# Fitting a nanobody to a cysteine-rich CPCC domain protein

This site mixes short strands with long stretches of loop, and it sets greasy side chains next to charged ones. A binder has to cover the nonpolar surface without leaving the neighbouring polar groups short of partners. The target is a cysteine-rich CPCC domain-containing protein from Eubacterium, possibly just one domain of it. Nothing here is measured: every structure and outcome is a prediction.

Target sequence: MLNKNIISNYHIKCPCCNEGTINSQYDICLVCGWEDDIVQNEDENFSGGANKMSLIEHRQNFLEQRKKNPNYKWGNNCR

Starting nanobody: QVQLQESGGGLVQAGGSLRLSCAASGSISDFIYIGWYRQAPGKEREFVAAIVKNNETNYADSVKGRFTISRDNAKNTVYLQMNSLKPEDTAVYYCAVKLLSDSGKAYWGQGTQVTVSS

Here is the predicted structure of the unmutated complex.
């Protein structure tokens, strides 16, 4: 079965931080580190998907990082 | 640019084991994320397991305790050890890597078929 989820018409703001950009399913937002998992996007309390934290938890963690460092970006800290 | 090739799929009886490999052309030492995903006919592609740059692992609830992701950076290869396989694990399995040099974009392999018979 050919993979049909490679549709390149994403250009949305990250559902977690509303700052970074998501271009396709399972891309990772470099601003906050959210992986675009449709199940977790639709159920904000679900932690059993691609992200260990739920959407709400991940957003809270990102906001805490931004309080400590207003220029914090996940991509700059994962190297 | 990274190119990926999955291998190790096949037909196995329920309760059996398989080890999938994902071989990368080029270095994966600069990756921020390596993961395994699967897609059964007529279903959305779903997350299975991932290993991030700091070697933390994450597993979907449906595979925890049965599947193990690992990597060998010297061989530019990521593995998925699948134990206690069930018919519902039947799917095409894809690996994906995400590199900082490409804005978090996922690079996908072509997939390998895993079929678990009862």
């Amino acid at each position: 079965m050919l993979n049909k989820n490679i549709i390149s018409n994403y250009h949305i703001k990250c559902p977690c931080c509303n700052e970074g950009t998501i271009n396709s399913q399972y891309d990772i937002c470099l601003v906050c580190g959210w992986e675009d998992d449709i199940v977790q996007n639709e159920d904000e309390n679900f932690s059993g998907g691609a992200n260990k934290m739920s959407l709400i938890e991940h957003r809270q963690n990102f906001l805490e990082q931004r309080k400590k460092n207003p220029n914090y970006k996940w991509g700059n800290n994962c190297r | 640019q990274v190119q990926l090739q999955e291998s190790g799929g096949g037909l196995v009886q329920a309760g059996g084991s398989l080890r999938l490999s994902c071989a990368a052309s080029g270095s994966i030492s600069d990756f921020i994320y390596i993961g395994w995903y699967r897609q059964a006919p007529g279903k959305e592609r779903e997350f299975v397991a991932a290993i991030v740059k700091n070697n933390e692992t994450n597993y979907a609830d449906s595979v925890k305790g049965r599947f193990t992701i690992s990597r060998d950076n010297a061989k530019n290869t990521v593995y998925l050890q699948m134990n206690s396989l069930k018919p519902e694990d039947t799917a095409v399995y894809y690996c994906a890597v995400k590199l900082l040099s490409d804005s978090g974009k996922a690079y996908w392999g072509q997939g390998t078929q895993v079929t678990v018979s009862s």

Numbering runs sequentially along each chain, with no antibody scheme applied. Each step mutates the nanobody and is compared with the baseline, meaning the best design so far.

## 1. K53S

K53, in CDR2, only grazes target C78 and R79. The predicted binding outcome for K53S, against the starting design, is a large loss. The variant has no reliable placement on the target, and such light contacts don't explain why. K53 stays.

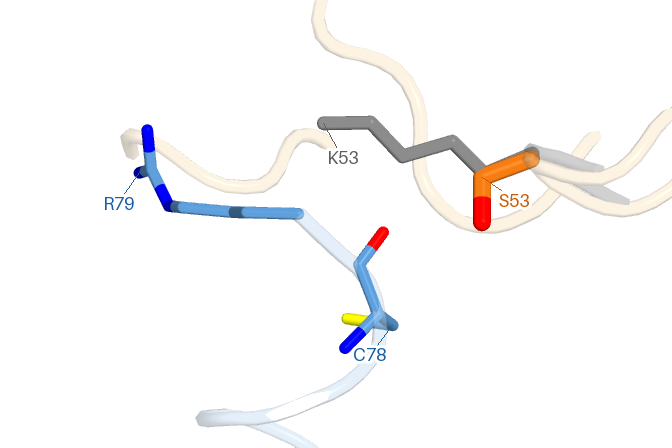
K53S overlaid on the baseline pose, with the old side chain gray, the new one orange, and target C78 and R79 blue. Dashes in these pictures mark polar contacts in a single prediction; only those that persist from model to model count as bonds in the text.

## 2. G104S

G104, in CDR3, makes a backbone-to-backbone hydrogen bond with target I28. G104S probably leaves the nanobody binding far less tightly, going by the prediction. No trustworthy complex emerges. Serine can make the same backbone bond, so the contacts offer no clear cause. Glycine stays.

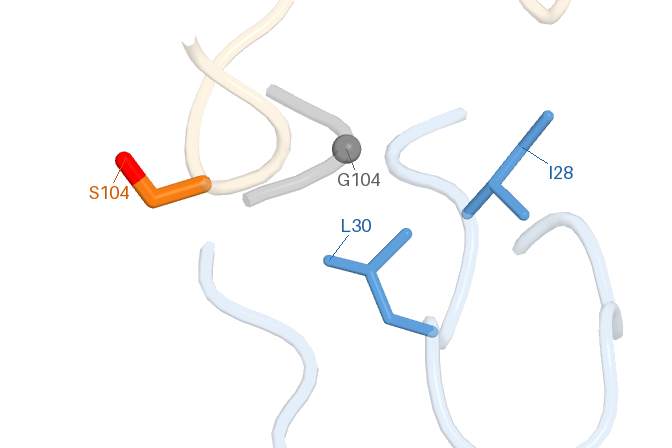
G104S overlaid on the baseline pose, with target I28 and L30.

## 3. L100V

L100, in CDR3, rests against target L30, G75 and R79. What L100V produces is weaker predicted binding, with the docking left uncertain. Valine is still nonpolar, but it is shorter and branches nearer the backbone, so it may fit this patch less well. Leucine stays.

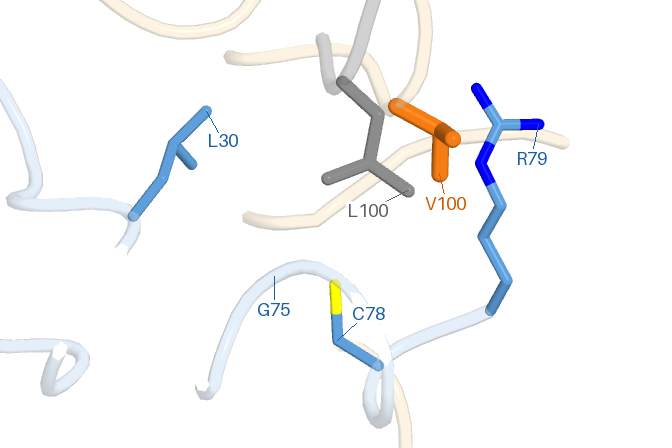
L100V overlaid on the baseline pose, with target L30, G75, C78 and R79.

## 4. A106V

A106, in CDR3, hydrogen-bonds through its backbone to target D27. The computed outcome for A106V is a large loss, and the complex is poorly defined. That bond doesn't require alanine, so it can't account for the result. The baseline is unchanged.

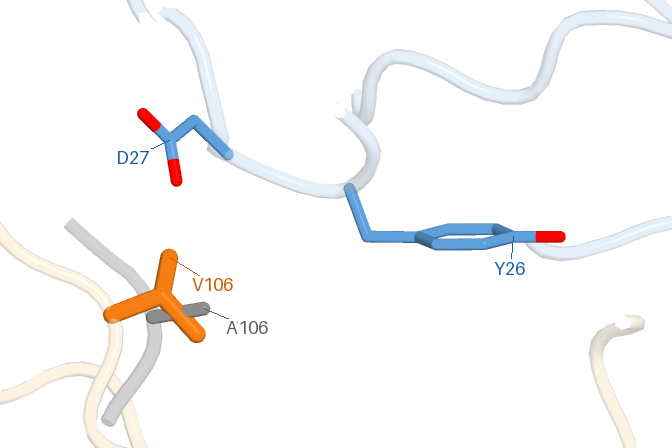
A106V overlaid on the baseline pose, with target Y26 and D27.

## 5. Y33F

Y33, in CDR1, lies against target I28 and E35 and hydrogen-bonds to E35. Y33F is expected to leave the nanobody binding much less tightly, and it settles into no dependable position. Phenylalanine keeps the ring but lacks the hydroxyl, which suggests that the target's carboxylate needs a hydrogen-bond donor here. The mutation is dropped.

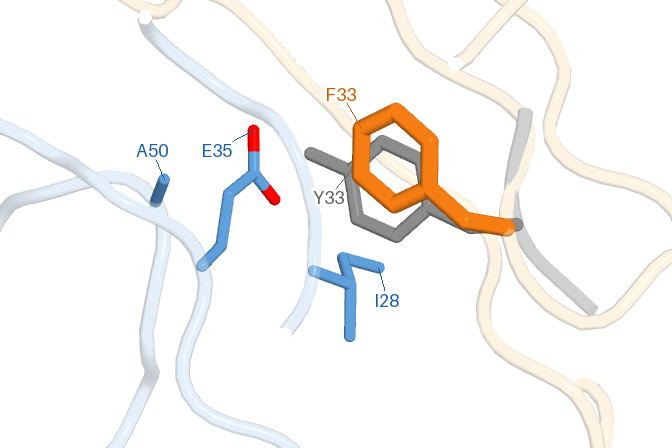
Y33F overlaid on the baseline pose, with target I28, E35 and A50.

## 6. K53E

This mutation reverses the charge of the lysine that brushes target C78 and R79. What K53E produces is far weaker predicted binding, without a credible docked arrangement. A glutamate near R79 looks attractive on paper, but like serine it removes a positive charge, which may matter in a way the contacts don't reveal. K53 stays.

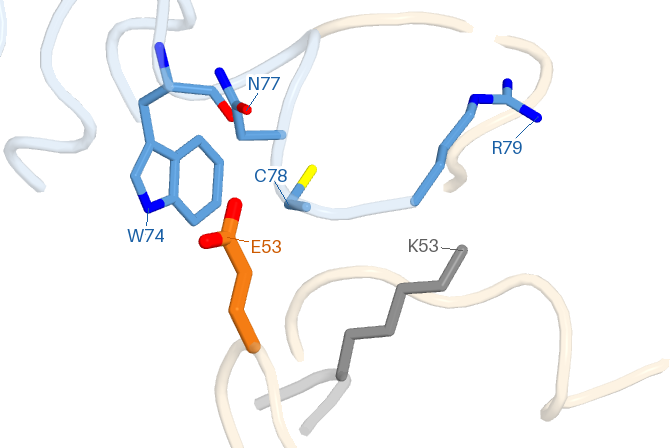
K53E overlaid on the baseline pose, with target W74, N77, C78 and R79.

## 7. N58H

N58, in CDR2, hydrogen-bonds to the backbone of target G49 and A50 and leans on K52. The modelled outcome for N58H is a large loss, with no convincing placement. A rigid ring may be unable to meet this loop's backbone the way an amide does. N58 is retained.

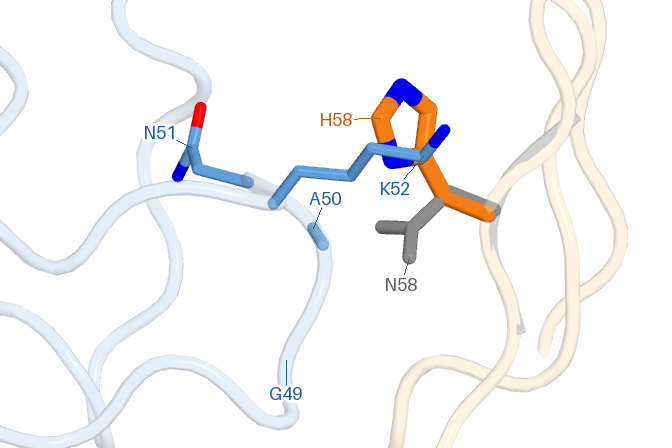
N58H overlaid on the baseline pose, with target G49, A50, N51 and K52.

## 8. L100K

Here lysine replaces the leucine that contacts target L30, G75 and R79. L100K is predicted to leave the nanobody binding far less tightly, and its position on the target is unresolved. A positive charge plausibly suits neither greasy L30 nor positive R79. Together with valine, this suggests that both shape and nonpolar character count. L100 stays.

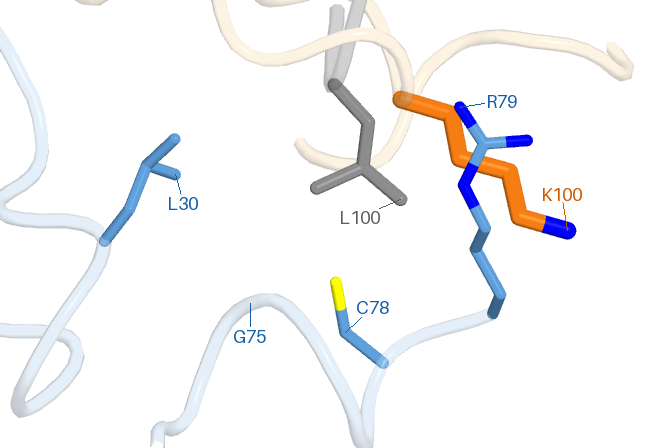
L100K overlaid on the baseline pose, with target L30, G75, C78 and R79.

## 9. K98H

K98, in CDR3, hydrogen-bonds to the backbone of target Y26, contacts I28 and forms a salt bridge with E35. What K98H produces is tighter predicted binding.

Histidine keeps the Y26 bond and the I28 contact but gives up the salt bridge, while nanobody R45 gains side-chain contact with Y26. A compact polar ring may fit against this strand better than a flexible lysine, which is costly to order and to strip of water. K98H enters the baseline.

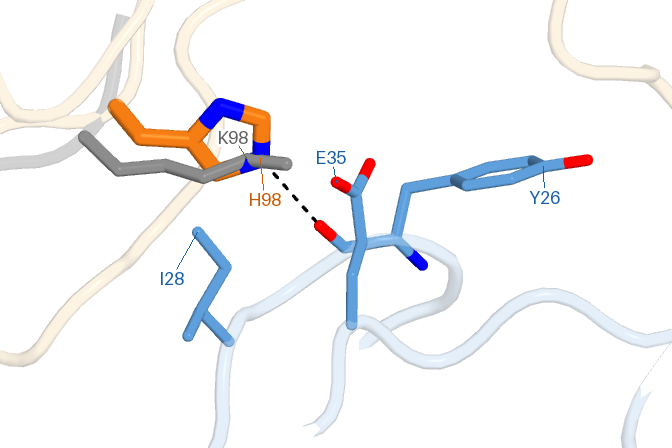
K98H with target Y26, I28 and E35.

## 10. H98Y

H98 bonds to the backbone of target Y26 and sits against I28. The predicted outcome for H98Y, relative to the new baseline, is a loss. Tyrosine keeps both contacts and even adds a hydrogen bond to E35, so the contacts alone don't explain it. The larger ring may be a strained fit. H98 stays.

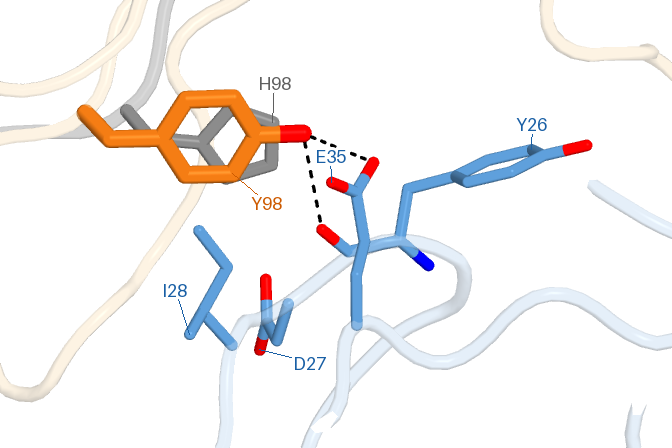
H98Y with target Y26, D27, I28 and E35.

## 11. Y33R

Y33 still touches target I28 and E35, with a hydrogen bond to the latter. Y33R probably leaves the nanobody binding more tightly, as modelled.

Arginine keeps both packing contacts, forms a salt bridge with E35 and reaches the backbone of target A50 with a hydrogen bond. That fits the phenylalanine result: this position appears to want a donor, and a charged one that can serve two partners suits it especially well. Y33R is carried forward alongside K98H.

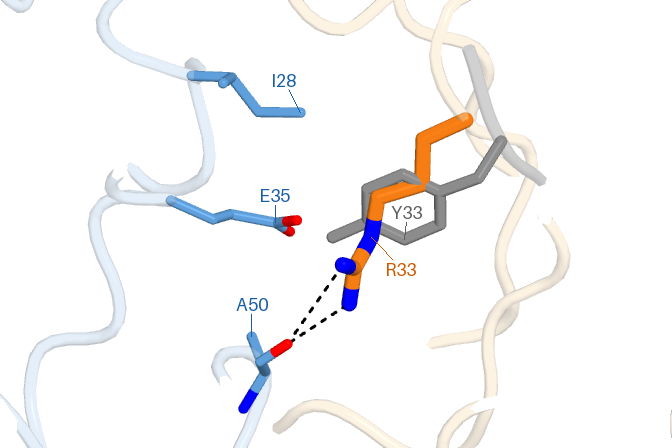
Y33R with target I28, E35 and A50.

## 12. E56D

E56, in CDR2, has no lasting contact with the target in this baseline. What E56D produces is essentially unaltered predicted binding. Aspartate makes no consistent contact either, and it keeps the charge, so presumably little changes for the target. E56 stays.

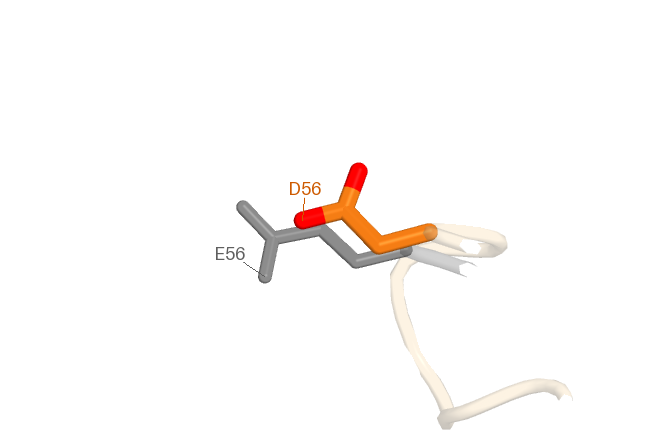
E56D, with no target residue close enough to draw.

## 13. H98F

Phenylalanine now replaces the histidine that bonds to target Y26 and touches I28. The computed outcome for H98F is a loss. The new ring lies against Y26 and I28 but cannot make the hydrogen bond. Since tyrosine keeps that bond and also loses ground, ring size may be the shared problem. H98 remains.

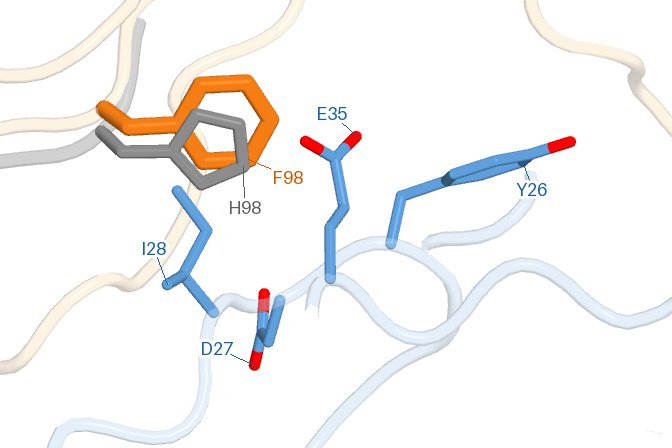
H98F with target Y26, D27, I28 and E35.

## 14. N54D

N54, in CDR2, doesn't consistently engage the target. N54D is expected to leave the nanobody binding about as tightly as before. The aspartate finds no regular partner, so its charge probably stays in solvent. The mutation isn't kept.

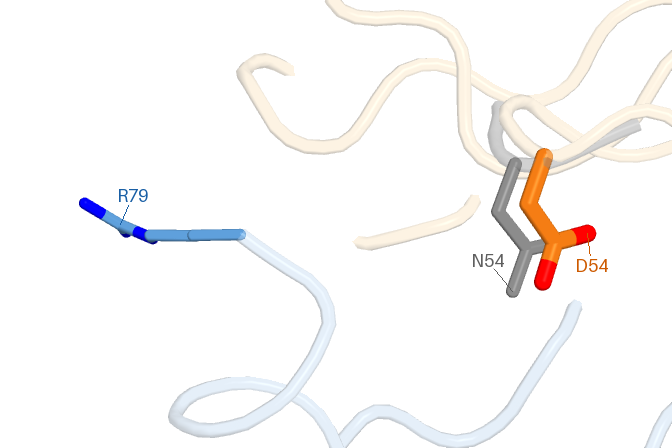
N54D with target R79.

## 15. N58Q

N58 holds the backbone of target G49 and A50 and contacts K52. What N58Q produces is roughly unchanged predicted binding. Glutamine keeps the G49 bond and the K52 contact but loses the A50 bond, while nanobody E44 picks up target I38. An amide seems to suit this loop at either length, although histidine was tried on an earlier baseline and isn't a clean comparison. N58 stays.

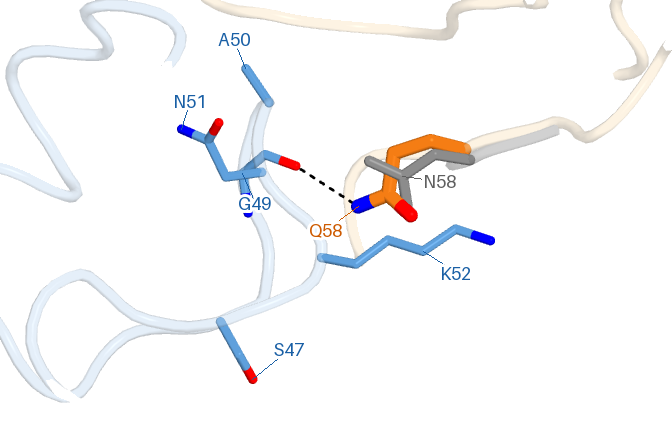
N58Q with target S47, G49, A50, N51 and K52.

## 16. S103N

S103, in CDR3, only skims target I28 and L30. The modelled outcome for S103N is a wash. Asparagine touches the same pair just as lightly, and one polar side chain probably offers these greasy residues no more than another. The baseline holds.

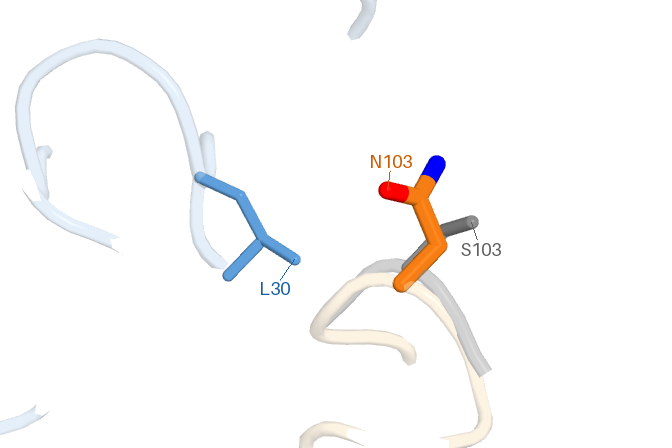
S103N with target L30.

## 17. S103P

The same serine, at the fringe of target I28 and L30, becomes proline. S103P is predicted to leave the nanobody binding more tightly.

Proline nestles against target L30, W74 and C78, and nanobody R45 and W108 both gain contact with target I7. The nonpolar ring likely fills a hydrophobic patch that serine and asparagine leave unused, and it may also stiffen CDR3 in a useful shape. S103P joins the baseline.

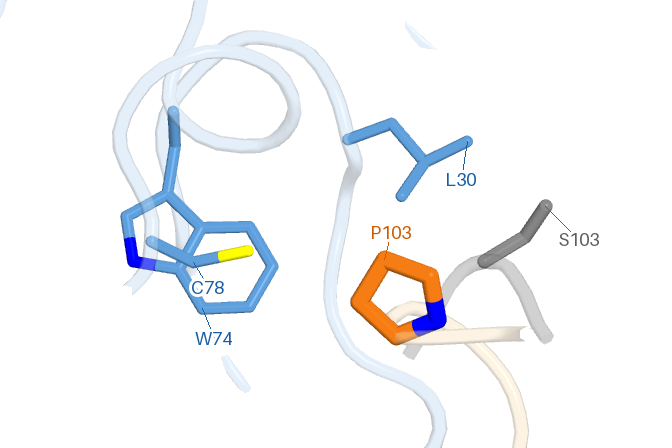
S103P with target L30, W74 and C78, the old nanobody overlaid on the new pose.

## 18. G104M

G104 pairs its backbone with that of target I28. What G104M produces is about the same predicted binding. Methionine keeps that bond and adds contact with target D27 and L30, but nanobody R45 loses its hydrogen bond to N5, and A106 loses its bond to D27. The changes may cancel out. There is evidently room for a side chain on this baseline, so simple crowding is a poor explanation for the earlier serine result. G104 stays.

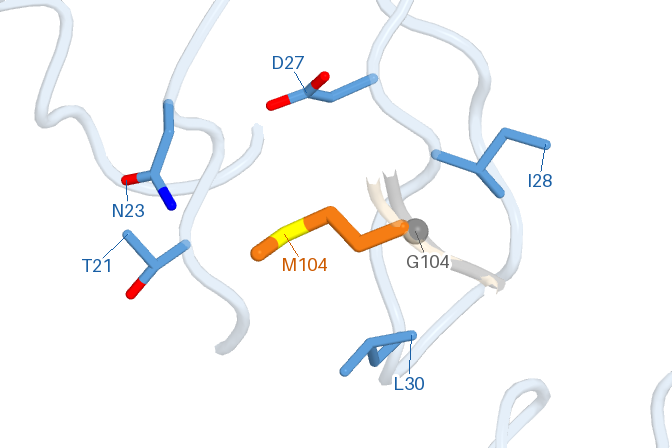
G104M with target T21, N23, D27, I28 and L30.

## 19. A106V

A106, whose backbone bonds to target D27, becomes valine again, now alongside H98, R33 and P103. The predicted outcome for A106V on this baseline is a wash. Valine keeps the D27 bond and adds contact with target Y26. The contrast with step 4 suggests that the starting interface is fragile and that the improved one absorbs small changes more easily. A106 stays.

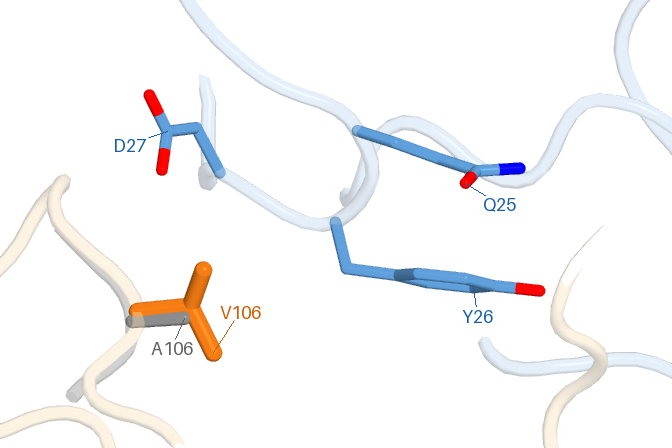
A106V with target Q25, Y26 and D27.

## What this target wants

The best design carries Y33R, K98H and S103P. It is predicted to bind far better than the start, with a confidently modelled interface.

Final nanobody: QVQLQESGGGLVQAGGSLRLSCAASGSISDFIRIGWYRQAPGKEREFVAAIVKNNETNYADSVKGRFTISRDNAKNTVYLQMNSLKPEDTAVYYCAVHLLSDPGKAYWGQGTQVTVSS

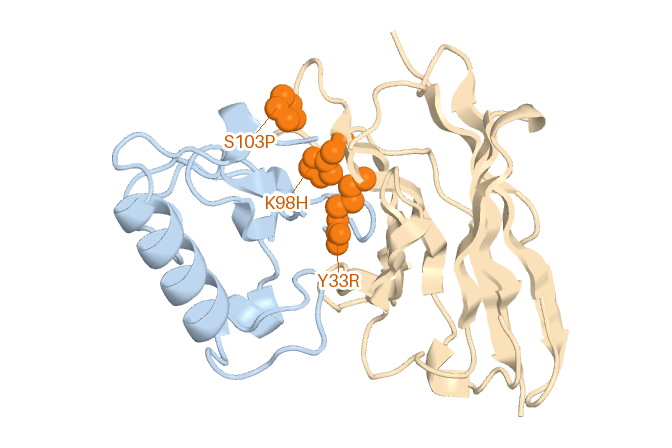
The whole final complex, with the target pale blue, the nanobody pale orange and the side chains that differ from the start as orange spheres.

The predictions favor a binder that grips the target's Y26–I28 strand. Nanobody F47, R45, G104 and A106 hydrogen-bond along it through their backbones, while Y37, R45, F47 and W108 surround Y26. At position 98 they favor histidine, a compact ring that can bond to that strand, over lysine or the larger aromatics.

Target E35 appears to want hydrogen-bond donors, supplied by nanobody Y37 and R33. Arginine does best among the residues tried at 33, and phenylalanine is one to avoid. For the target's G49–K52 loop, the models favor an amide at 58 over histidine, with nanobody T57 and, in the final complex, E56 also engaging K52.

The target's L30, W74 and C78 patch is best met by nonpolar side chains: proline at 103, supported by I32 and L100. Avoid valine or lysine at 100, and keep K53, though its role is unexplained. Those warnings come from the starting design only, and A106V shows that a predicted penalty can vanish once the surrounding interface changes.